Client: How does a binder grip a helix where a glycine and an alanine leave a nearly bare patch among charged and aromatic side chains? That is the problem at this site on PRTRC system protein C.

The target sequence is MPATIYSIIKEFYAEIHGHPVKARIISPIQDENTFTFQVSSYFKKNSDSEANVPASTFTSYANAERHLFGYLEAFQNTIDLGGDVAPGVNF

The starting minibinder, 86 residues long, is HLTPKERRERMRRKLLAFIKRMFRDYSEAELEAILDEAFDYIEAEGNRLSEDPERAGLEYYSDQELWWNVFDQFSELVDERAAARD

Consultant: The starting design covers the area around target G70 and A74 with the rings of its own F18, W67, W68 and F71, and meets nearby polar groups mostly with acidic side chains. All structures and binding effects we discuss are predictions, not measurements. Each variant is built on and compared with the best design so far, the template.

Client: Frankly, is W to V at position 67 bad news for binding?

Consultant: Yes, predicted binding suffers greatly. Binder W67, in helix 3, lies against target G70, E73 and A74. The variant has no reliable placement on the target, so valine's contacts are unknown. It is probably too short to cover this patch, and its branched shape also suits helices poorly.

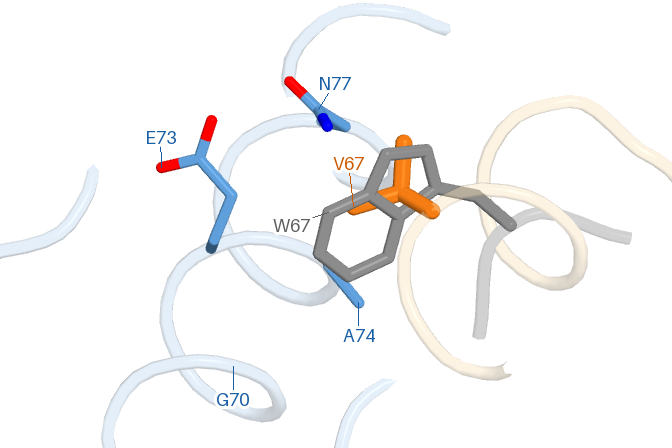
W to V at binder position 67, with the old side chain gray, the new one orange, and target G70, E73, A74 and N77 blue. Only one of the repeated predictions is pictured each time, with dashes for its possible hydrogen bonds; the text follows the consensus of the predictions, so the two can differ.

Client: Is the variant with D to W at position 25 and S to E at position 62 worth pursuing?

Consultant: No, it is predicted to bind far worse. Both are binder loop positions: D25 forms a salt bridge with target R66, while S62 only grazes target K45. Tryptophan cannot replace that charge pair, a plausible cost, but with two edits and an uncertain bound structure, neither can be singled out.

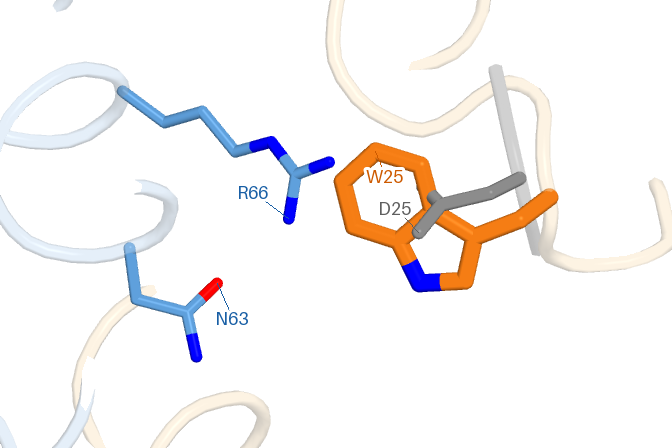
D to W at position 25, overlaid on the template's pose, with target N63 and R66.

Client: How does Y to F at position 26 fare against the template?

Consultant: It fares worse in the prediction. Binder Y26 sits in a loop and only brushes target N63 and R66, and the variant's placement is uncertain. Such light contacts don't explain the loss, though the missing hydroxyl might matter to the loop's shape.

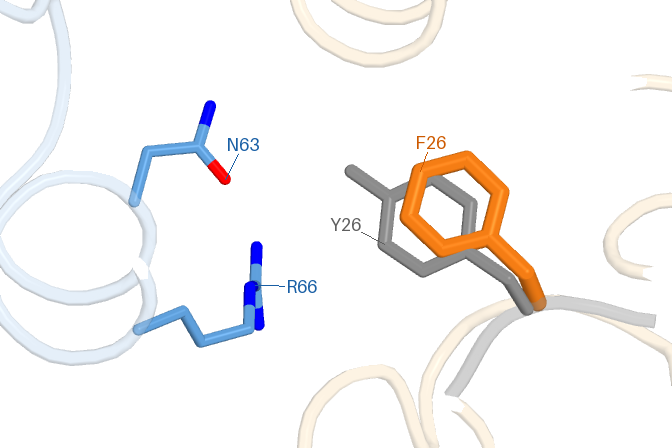
Y to F at position 26, beside target N63 and R66.

Client: Does the variant with F to I at position 23 lose affinity?

Consultant: Yes, much of its predicted affinity is lost. Binder F23, in the same loop, rests against target R66, whereas the isoleucine variant finds no dependable binding position. A flat ring can lie along an arginine and attract its positive charge, which a branched aliphatic group presumably cannot match.

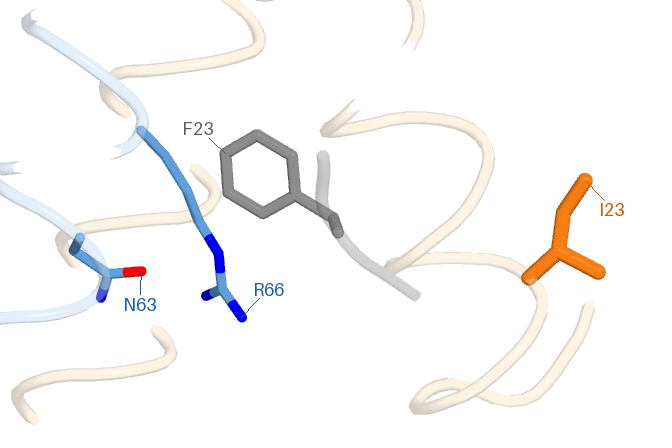
F to I at position 23, overlaid on the template's pose, with target N63 and R66.

Client: Is F to M at position 18 bad news for binding?

Consultant: Yes, computed binding falls sharply. From helix 1, binder F18 covers target F69, G70 and E73. Where methionine would sit is unresolved. It is hydrophobic too, so the loss suggests that the ring's breadth and rigidity matter.

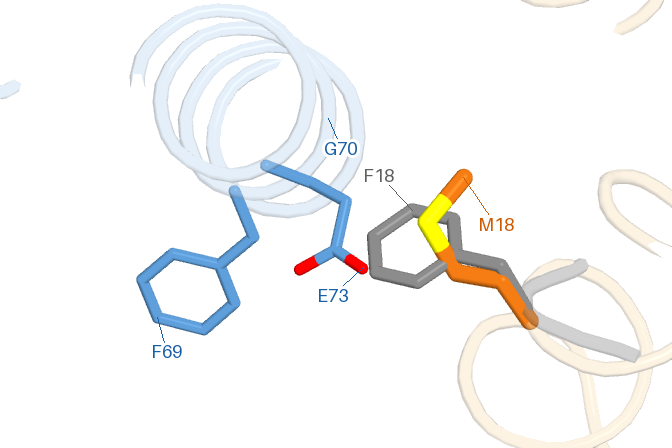
F to M at position 18, overlaid on the template's pose, with target F69, G70 and E73.

Client: Is F to S at position 18 worth pursuing?

Consultant: No, it is expected to bind far worse. No trustworthy complex emerges, and a small polar serine would likely leave target F69, G70 and E73 uncovered where the ring lies. The starting design remains the template.

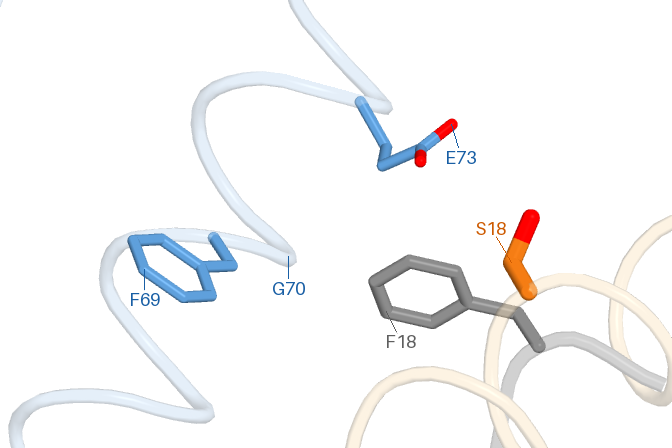
F to S at position 18, facing target F69, G70 and E73.

Client: How does E to Q at position 76 fare?

Consultant: It is predicted to fare better, and becomes the template. In binder helix 3, glutamate and glutamine both hydrogen bond to target S56, and in the variant binder D72 gains a bond to S56 too. Removing a negative charge between binder D72 and D79 may ease repulsion while keeping a polar partner for the serine.

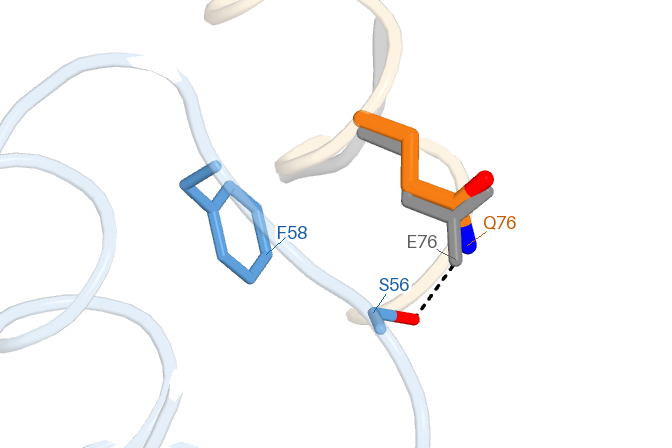
E to Q at position 76, near target S56 and F58.

Client: Does S to A at position 75 cost affinity?

Consultant: No, modelled affinity rises, and the edit is carried forward. Either side chain, projecting from binder helix 3, nestles against target F58 and H67, so the contacts alone don't explain the gain. Alanine favors a helix and has no hydroxyl to bury against those rings, and either property could help.

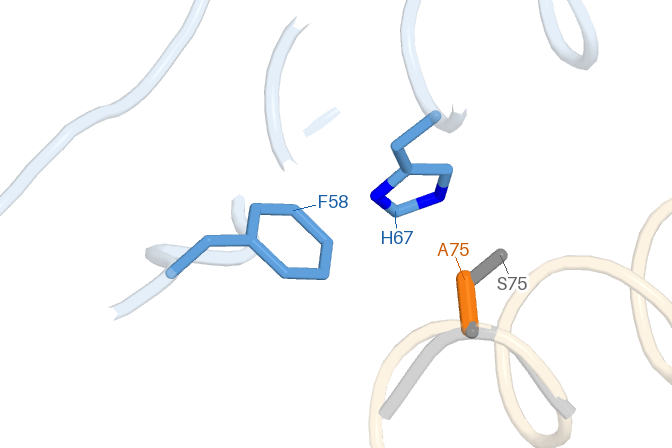
S to A at position 75, beside target F58 and H67.

Client: Honestly, is F to A at position 23 bad news?

Consultant: Yes, predicted binding suffers badly. The edit removes the binder ring that leans on target R66, and the bound arrangement becomes uncertain. Since the larger isoleucine also does poorly here, aromatic character seems to count for more than simple hydrophobicity.

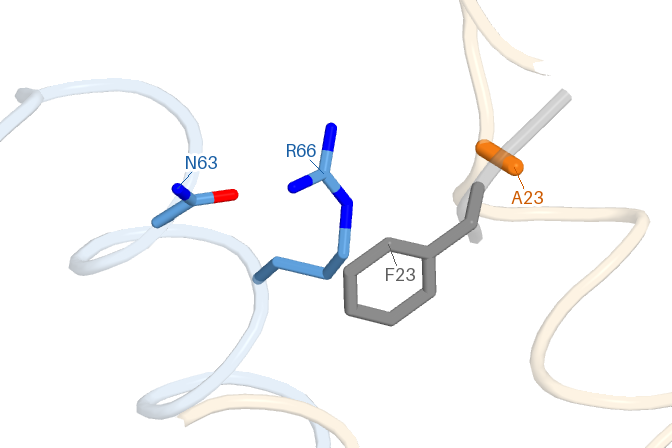
F to A at position 23, with target N63 and R66.

Client: Is the variant with D to L at position 79 worth taking further?

Consultant: No, its computed binding is far worse. Binder D79, in helix 3, touches target F58 and T59 and hydrogen bonds to T59, its backbone included, and to N63. The variant cannot be placed reliably. Leucine is similar in shape, but its side chain forms no hydrogen bonds, which likely explains the loss.

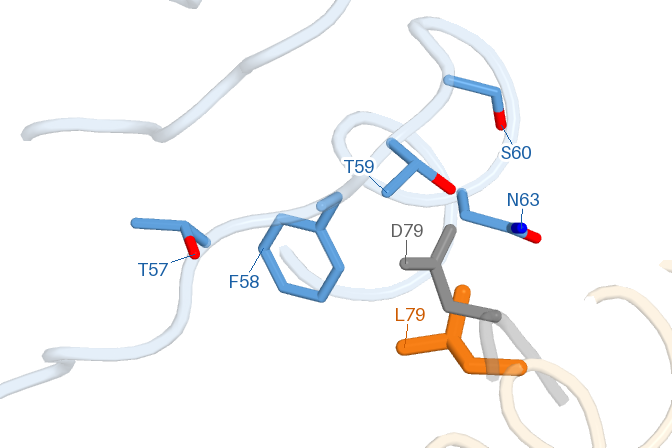
D to L at position 79, among target T57, F58, T59, S60 and N63.

Client: How does E to D at position 65 compare with the template?

Consultant: It fares about equally in the prediction, so the template keeps E65. That helix 3 glutamate lies against target K45, while the shorter aspartate hydrogen bonds to target N52 instead. One contact with the target's loops apparently makes up for the other.

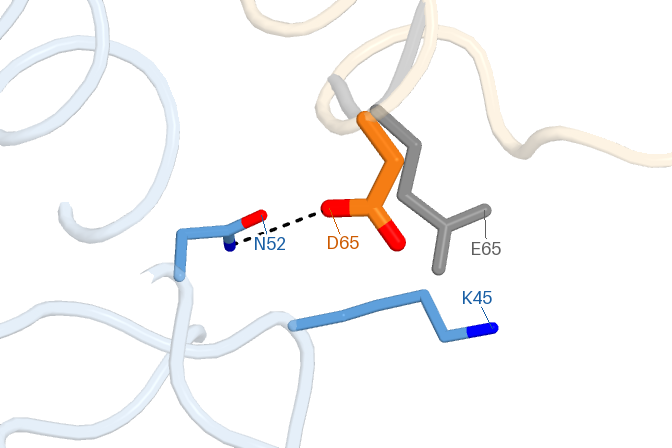
E to D at position 65, near target K45 and N52.

Client: Does the variant with W to F at position 68 lose affinity?

Consultant: Yes, predicted affinity drops steeply. Binder W68 reaches from helix 3 across target F43, H67, G70, Y71 and A74. With phenylalanine there is no convincing docked structure. Being aromatic seems insufficient here, perhaps because a single ring cannot span the same surface.

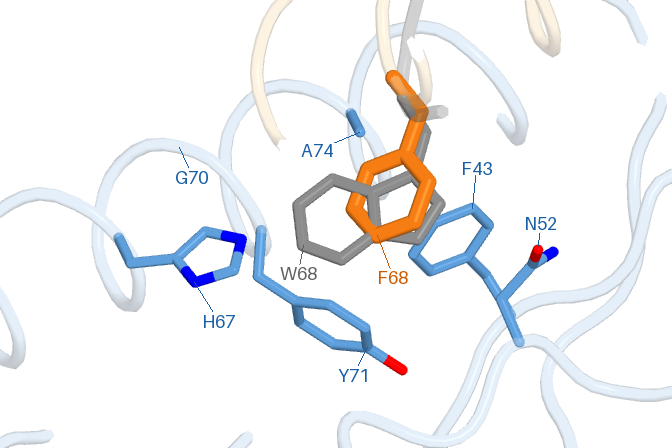
W to F at position 68, with target F43, N52, H67, G70, Y71 and A74.

Client: Is Q to R at position 73 bad news for binding?

Consultant: No, good news: predicted binding rises, and R73 joins the template. Neither glutamine nor arginine at this helix 3 position makes a lasting contact with the target, so the interface offers no explanation. A positive charge might steady the binder's acid-rich helix, but that is conjecture.

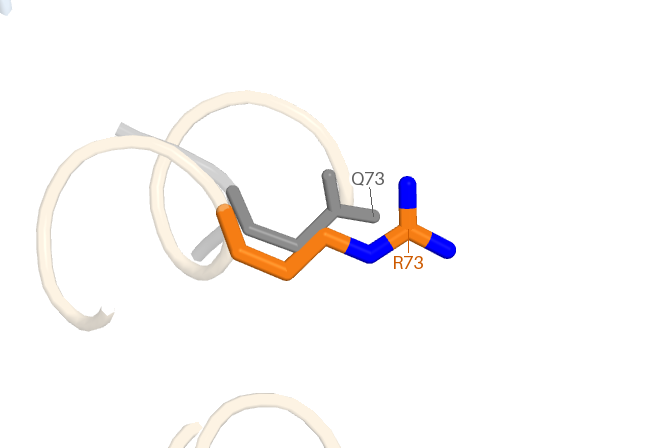
Q to R at binder position 73, with no target residue near enough to be drawn.

Client: Is M to L at position 22, together with F to Y at position 23, worth pursuing?

Consultant: Yes, the variant is predicted to bind better, and both edits enter the template. In binder helix 1, L22 keeps methionine's contacts with target R66 and F69, including the hydrogen bond from its backbone to R66. Binder Y23 rests on R66 as phenylalanine does. Elsewhere, binder D79 gains packing against target N63, while binder F18 loses touch with target F69, and binder W68 with target F43. The pair may subtly reseat the binder while preserving a ring beside the arginine, but neither edit can be credited alone.

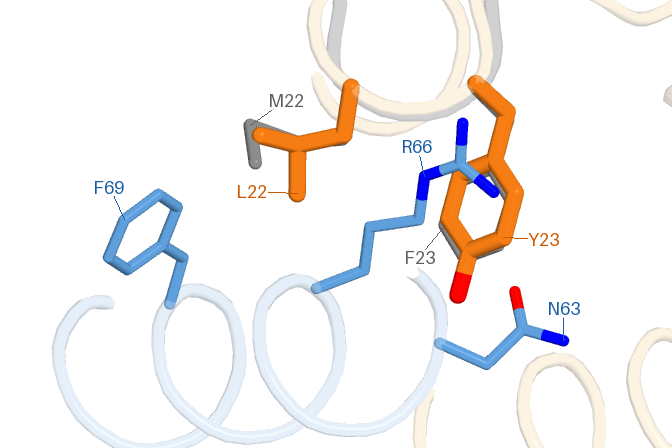
M to L at position 22 and F to Y at position 23, with target N63, R66 and F69.

Client: How does the variant with F to D at position 18 and D to T at position 25 fare?

Consultant: It is predicted to fare far worse. Binder F18 covers target G70 and E73, whereas D18 brings a negative charge close to that glutamate. Binder T25 only skims target R66, where D25 forms a salt bridge, and binder L22 loses its packing on R66. A new salt bridge from binder R21 to target E73 evidently doesn't compensate. Repulsion and the lost charge pair could both contribute, in unknown shares.

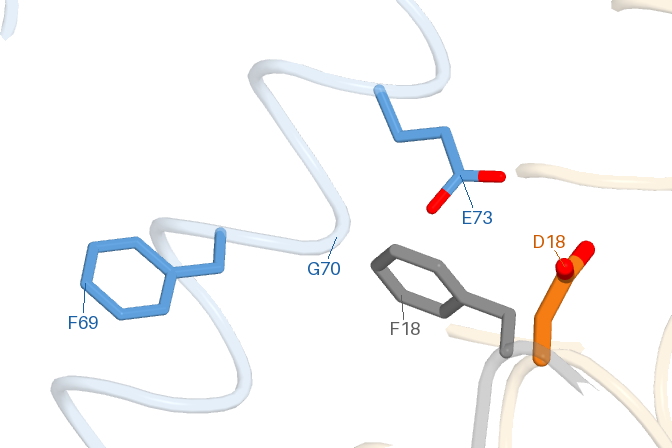
F to D at position 18, facing target F69, G70 and E73.

Client: Does F to W at position 71 cost affinity?

Consultant: Yes, the expected loss is large. Binder F71, in helix 3, fits against target H67 and G70, and the tryptophan variant has no well-defined bound position. The larger ring probably lacks room where the two helices approach closely.

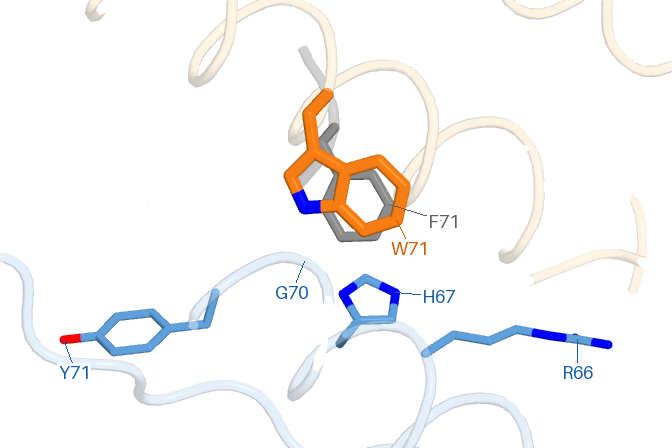
F to W at binder position 71, with target R66, H67, G70 and Y71.

Client: Which design comes out best overall?

Consultant: It is the template carrying E to Q at position 76, S to A at position 75, Q to R at position 73, M to L at position 22 and F to Y at position 23. It is predicted to bind far better than the start, with a confidently modelled interface.

Its sequence is HLTPKERRERMRRKLLAFIKRLYRDYSEAELEAILDEAFDYIEAEGNRLSEDPERAGLEYYSDQELWWNVFDRFAQLVDERAAARD

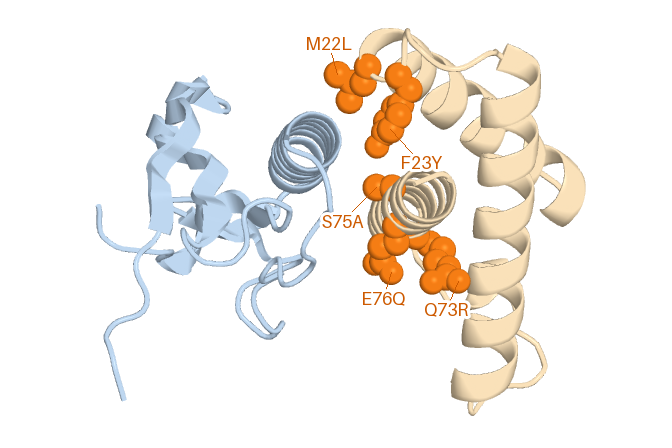
The whole final complex, with the target pale blue, the binder pale orange and the side chains that differ from the start as orange spheres.

Client: So what does this target want from a binder?

Consultant: The predictions favor rings of particular sizes over the patch around target G70 and A74: phenylalanine at binder positions 18 and 71, and tryptophan at 67 and 68. Around target R66, they favor a hydrophobic residue at binder position 22 and an aromatic one at 23, with tyrosine kept at 26. Binder D25 supplies a complementary charge, though no variant isolates its worth.

Along binder helix 3, they favor aspartate at 79 for hydrogen bonds to target T59 and N63, and alanine at 75 against target F58. Glutamine is preferred to glutamate at binder position 76, although its bond to target S56 is not evident in the final complex. Arginine is favored at 73 without a steady contact, and either acid serves at 65.

They argue against shrinking or removing the interface rings, enlarging binder F71 or making position 79 hydrophobic, and probably against placing a negative charge beside target E73.